# Fitting a minibinder to the loops and arginines of a cyclo-ligase

This site on 5-formyltetrahydrofolate cyclo-ligase from Zetaproteobacteria mixes several kinds of chemistry. Its loops present hydrophobic side chains among exposed backbone groups, with positively charged arginines nearby, so a binder has to cover the greasy parts without stranding the polar ones. Every structure and binding effect described here is computed, not measured.

Target: MISSDKNVLRSSALSARRELSPEQRSAYSRTICLRLHEILAAAQPDCLLAYRSLPNEVDTTPLFQDTATQLYAPVTHHHEHMEWRKICRDTVWHAGVFGVDEPQEGPLWSAASGHTILVCPLVAFDQRGNRLGMGKGCFDFWLAQYRSSIDQVIGLAFSCQQVAEVPAERHDMPMDFIITEKEVTQCLKR

Starting 66-residue minibinder: LLREQLDFIVFTGAPTLTLLEQVREQLKGKYPEIYAIIEKMIEHYNDSKKMDEYIAQLAEAVEKMN

Backbone model:
């Protein structure tokens, strides 16, 4: 499958995701977050890096409301420059450059911060853990730099975003787990 | 930055209202075709069918930018 086919896959998966009703998205997101909680309880990471959901993505709001794990939220300066700041109950949020709430202050995450799990968004995925993002997206660039510092990458998606095969390129970063409302898939290759 | 924000809107197809408002301010007095599309997206934000139409129009208009 060639590069132009990635755009076809993105369009198809995004279309399938848009067809979910708001009620379906909410219920599925809750199920996905509960499944994620079970993995986190078993893994006991020192740091959890988690995205702040856009409309139509798996809603990560429950993750940010009540977690004992040290949670970090992204701060994005432009698509090639994203960092992570630790949040707490007193965190002040402001709108970032892409219209997503970001913490105003907080300690930065670094490779030295400890056992780290990343929870990331995606457009399409396959059974092998290959992830298709928006292309040139913040997570794609960030993972290219920092994947070796992350102990596990967990993708959140609705089951309708699954495709038979995502073309994998040298710089594409595979996930360790994919969580949908239907199942948790442990991906065999990284 | 403005181009990255416009590309983000087109690629995600699901911008936040906050992002649309930020982009509108940056477009004021510039790129009148794009400005008008963003205004429509804000006006009809909760109408997903119209939003899909405006996203398609925006994609075409953004391709004409330098």

Substitutions always refer to the binder.

## Trial 1: L1->I

With L1->I, the design scores about level with the start, which remains the best design so far. The N-terminal leucine rests against target V97, whereas isoleucine only grazes target H77. That contact with V97 appears to contribute little.

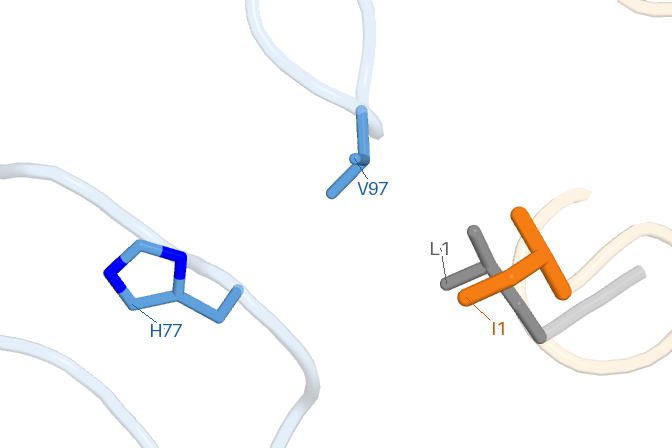
L1->I near target H77 and V97, with the old side chain gray, the new one orange and target residues blue. Each close-up shows one of several predicted models, with close polar atoms joined by dashes; a bond that most other predictions lack is treated as absent in the text.

## Trial 2: L19->F

L19->F, in helix 2, gives a poorer predicted binder and is dropped. Leucine lies against target F98, and phenylalanine reaches G99 as well. However, binder A14 loses target P55, and binder T16 and T18 lose a hydrogen bond and a packing contact, respectively, with G99. Binder residues 11 to 13 gain contacts with target R10, R17 and R18, suggesting that the bulkier ring shifts the binder unfavorably.

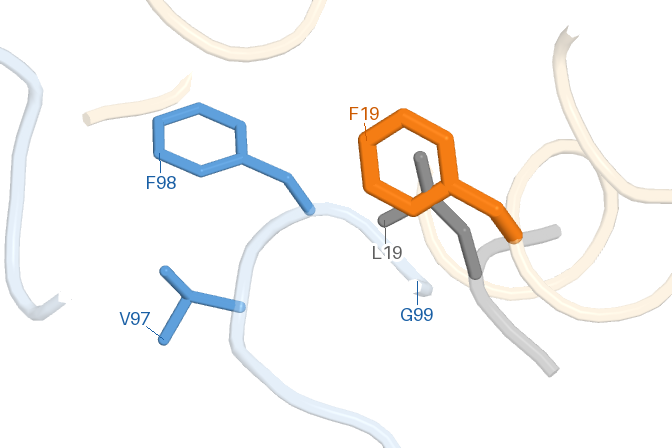
L19->F beside target V97, F98 and G99.

## Trial 3: A14->D

The loop substitution A14->D is predicted to bind better and is carried forward. Alanine simply touches target P55 and N56. Aspartate keeps those contacts, reaches L54, forms a salt bridge with R17 and hydrogen-bonds to both the side chain and backbone of N56. A short carboxylate seems well matched to this cluster of positive charge and hydrogen-bond donors.

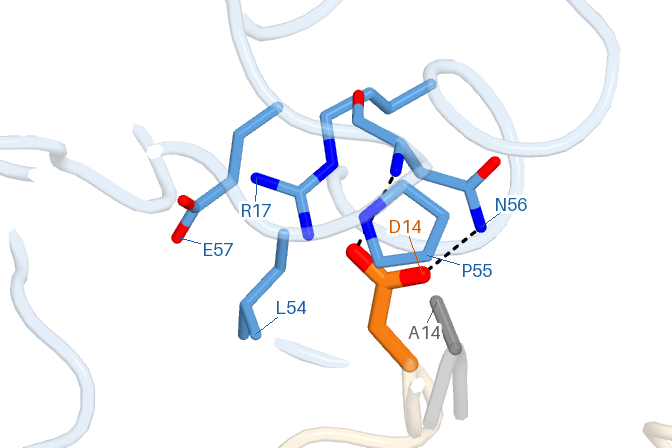
A14->D among target R17, L54, P55, N56 and E57.

## Trial 4: L19->A

L19->A leaves predicted binding essentially unchanged and is not kept. Alanine only brushes target F98 and G99, while binder T12 gains contact with target M134 and binder Q22 hydrogen-bonds to the G99 backbone. These gains may offset the lost packing. Position 19 seems to tolerate shrinking more readily than growth.

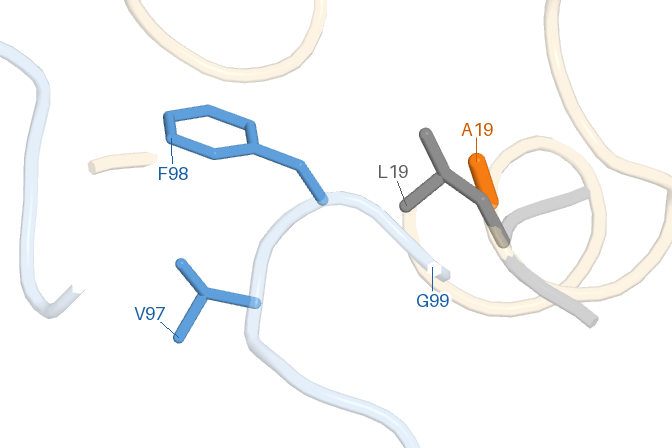
L19->A beside target V97, F98 and G99.

## Trial 5: E4->Q and F8->Y

Together, E4->Q and F8->Y in helix 1 score about the same as the best design so far, which stands. Glutamine loses the glutamate's hydrogen bond to target H79 and its contact with H78, and tyrosine loses the phenylalanine's contact with L54. Both still meet target F98, which may be the more important partner.

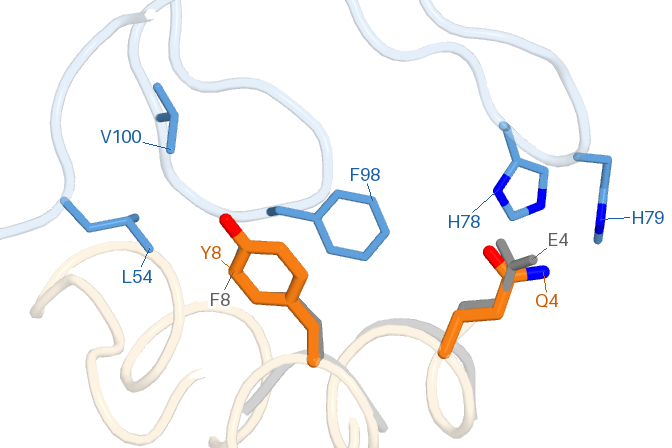
E4->Q and F8->Y with target L54, H78, H79, F98 and V100.

## Trial 6: Q22->S

Predicted binding hardly moves with Q22->S in helix 2, so glutamine stays. Serine loses the hydrogen bond to the backbone of target G96 and finds no lasting partner, while binder T18 slips off target G99. The hydrogen bond is probably worth little, as is common where water competes.

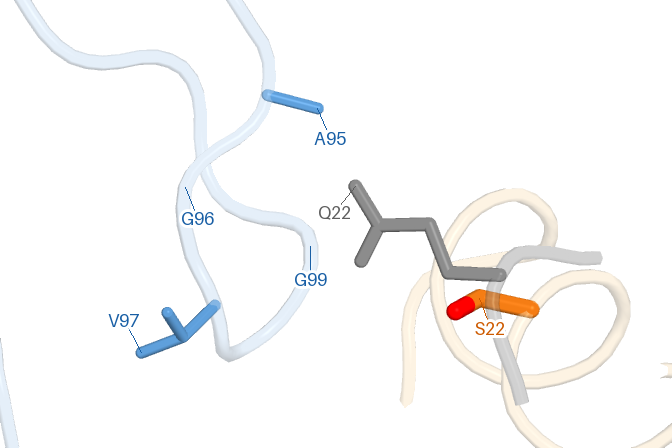
Q22->S near target A95, G96, V97 and G99.

## Trial 7: F11->D and Y45->F

Combining F11->D and Y45->F yields a better predicted binder, and both are kept. In helix 1, F11 lies against target M134 and K136, whereas aspartate only skims target L14 and M134. Loop position 45 grazes target P55 before and after. The contacts do not explain the gain, and neither substitution can be credited alone.

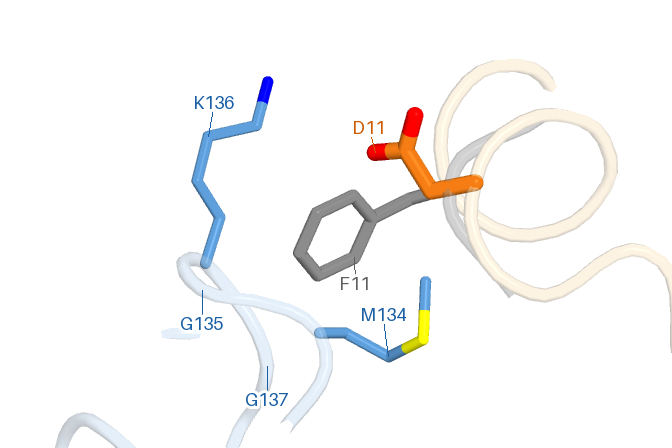
F11->D near target M134, G135, K136 and G137.

## Trial 8: S48->P and A59->S

S48->P with A59->S, both in helix 4, makes no clear difference to predicted binding, and neither is retained. Proline sits more fully against target R18 than serine does, to no evident benefit. Position 59 makes no consistent contact with the target in either form.

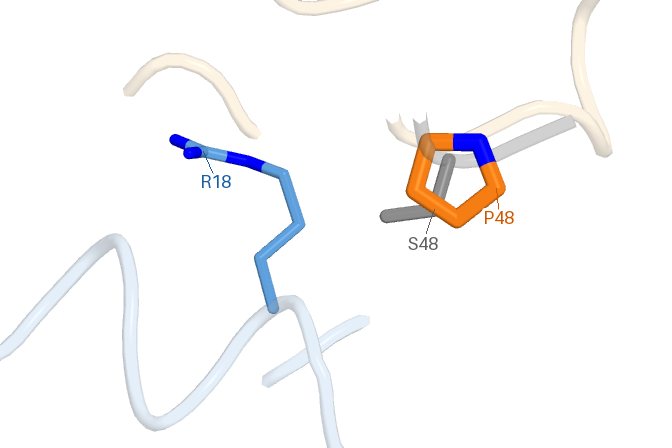
S48->P beside target R18.

## Trial 9: Q22->M

Q22->M scores above the best design so far and takes its place. Methionine trades the hydrogen bond to the target G96 backbone for nonpolar contact with V97. Since serine loses that same bond with little effect, the gain plausibly comes from a long, flexible side chain covering the valine.

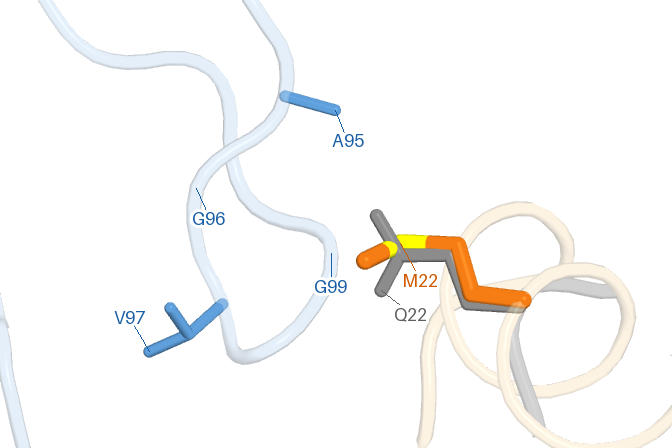
Q22->M near target A95, G96, V97 and G99.

## Trial 10: T16->M and D52->N

A design carrying T16->M and D52->N is predicted to bind worse and is set aside. At loop position 16, methionine keeps contact with target P55 and G99 and adds L54 and V100, but lacks threonine's hydrogen bond to the G99 backbone. In helix 4, asparagine replaces the salt bridge to target R18 with a hydrogen bond. Either polar loss could be responsible, and the wider hydrophobic contact does not make up the difference.

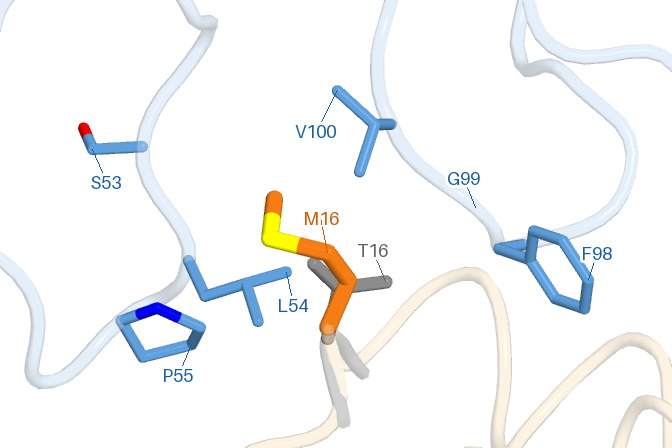
T16->M among target S53, L54, P55, F98, G99 and V100.

## Trial 11: F8->A and D52->Y

F8->A plus D52->Y produces a far poorer predicted binder, so both are discarded. Alanine still touches target F98 but no longer reaches L54. Tyrosine lies against target R18 without the aspartate's salt bridge. The pair removes both hydrophobic bulk and a complementary charge, and their shares of the loss cannot be separated.

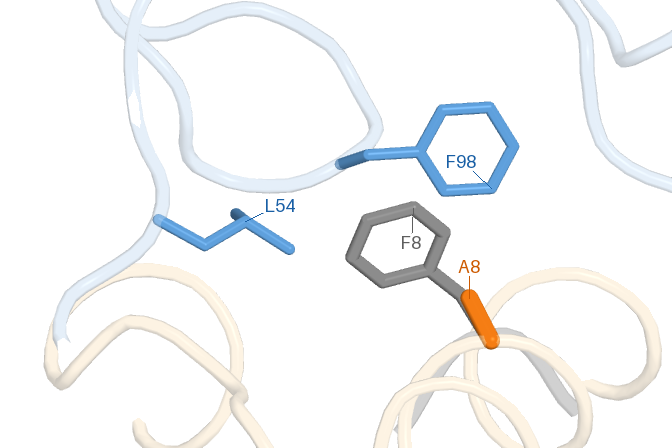
F8->A facing target L54 and F98.

## Trial 12: F8->V and G13->W

With F8->V and G13->W, the design scores far below the best design so far and is not pursued. Valine keeps target F98 and loses L54. Tryptophan presses against target R18, which glycine only approaches, and may strain the binder's loop. Tyrosine at position 8 also loses L54 without a penalty, so any cost there more likely reflects the missing aromatic ring.

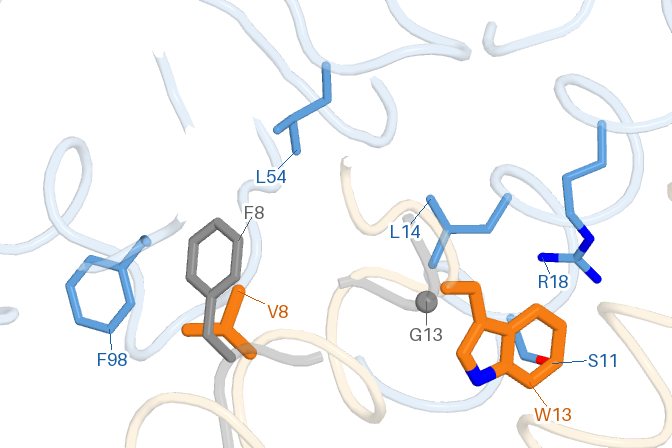
G13->W and F8->V with target S11, L14, R18, L54 and F98.

## Trial 13: D52->E

D52->E is predicted to bind about equally well, and aspartate is retained. Glutamate preserves both the packing and the salt bridge with target R18. The flexible arginine can apparently accommodate an acid of either length.

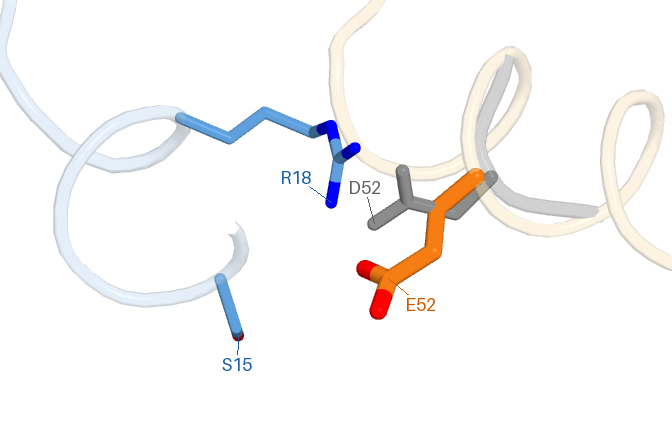
D52->E near target S15 and R18.

## Trial 14: L1->I

Tried on the best design so far, L1->I again scores about the same and is not adopted. This time isoleucine keeps leucine's contact with target V97. The outcome is alike with or without that contact, which suggests a permissive terminus.

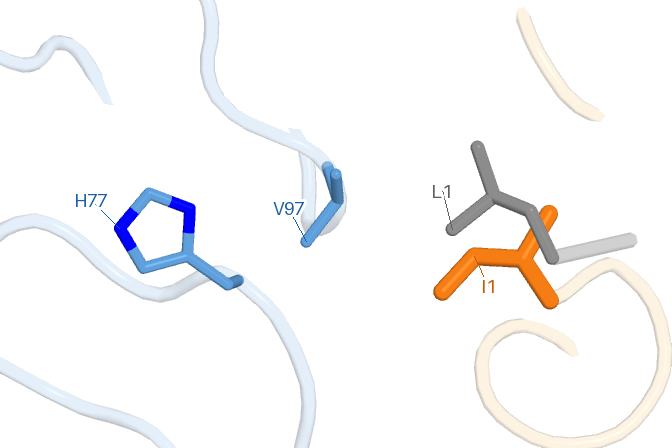
L1->I near target H77 and V97.

## Trial 15: D14->A

The reversion D14->A is a poorer predicted binder, so aspartate stays. Alanine still touches target P55 and N56, but the R17 salt bridge, the hydrogen bonds to N56 and the L54 contact disappear. This mirrors trial 3 and supports the value of the aspartate in a changed background.

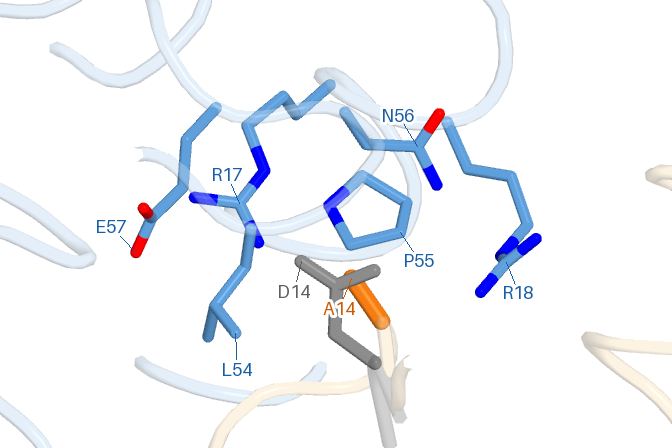
D14->A among target R17, R18, L54, P55, N56 and E57.

## Trial 16: D14->L and T16->W

Pairing D14->L with T16->W is predicted to bind far worse, and the pair is dropped. The binder cannot be placed reliably on the target, so its new contacts are unknown. Neither side chain can reproduce the original polar interactions with target R17, N56 and G99, and both add bulk, which may account for the result.

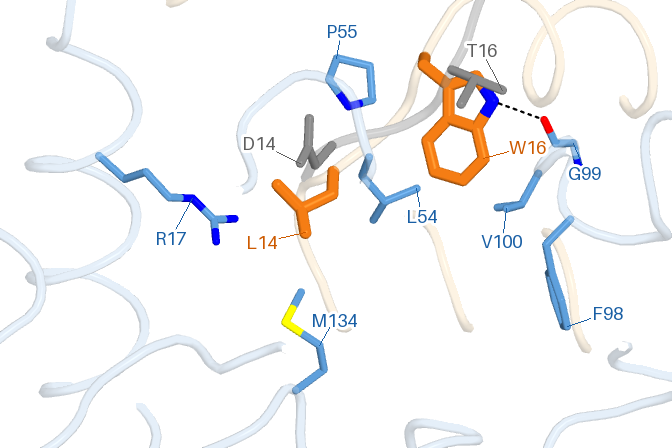
T16->W and D14->L, in an uncertain placement, near target R17, L54, P55, F98, G99, V100 and M134.

## The resulting design

The best design overall comes from trial 9 and carries F11->D, A14->D, Q22->M and Y45->F. It is a far better predicted binder than the start, and its interface is modelled with confidence.

Final sequence: LLREQLDFIVDTGDPTLTLLEMVREQLKGKYPEIYAIIEKMIEHFNDSKKMDEYIAQLAEAVEKMN

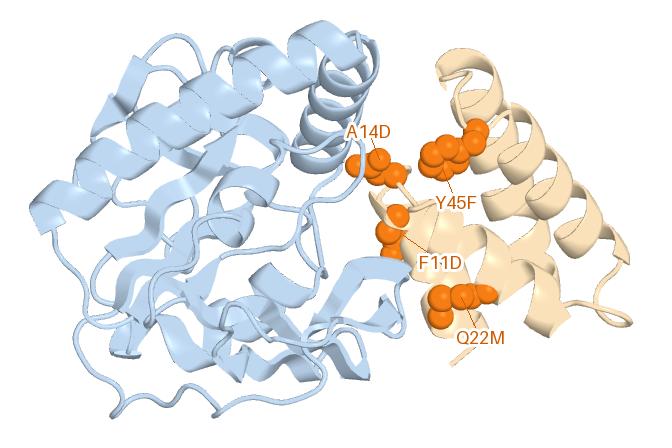
The final complex, with the target pale blue, the binder pale orange and side chains that differ from the start as orange spheres.

## What this target wants from a binder

The predictions most clearly favor aspartate at binder position 14, pairing with target R17 and N56, and methionine at 22, covering target V97. They also favor keeping D11 and F45, though only as a pair and for unclear reasons.

More tentatively, because the losses come from paired substitutions, they favor an aromatic ring at binder position 8 against target F98, threonine at 16 for the target G99 backbone, and either acid at 52 for target R18. Binder positions 1, 4, 48 and 59 tolerate the substitutions tried.

Avoid phenylalanine at binder position 19 and loss of the acid at 14, and be wary of bulky hydrophobic residues at loop positions 13, 14 and 16. In these predictions, added contact helps only where its chemistry suits the target surface.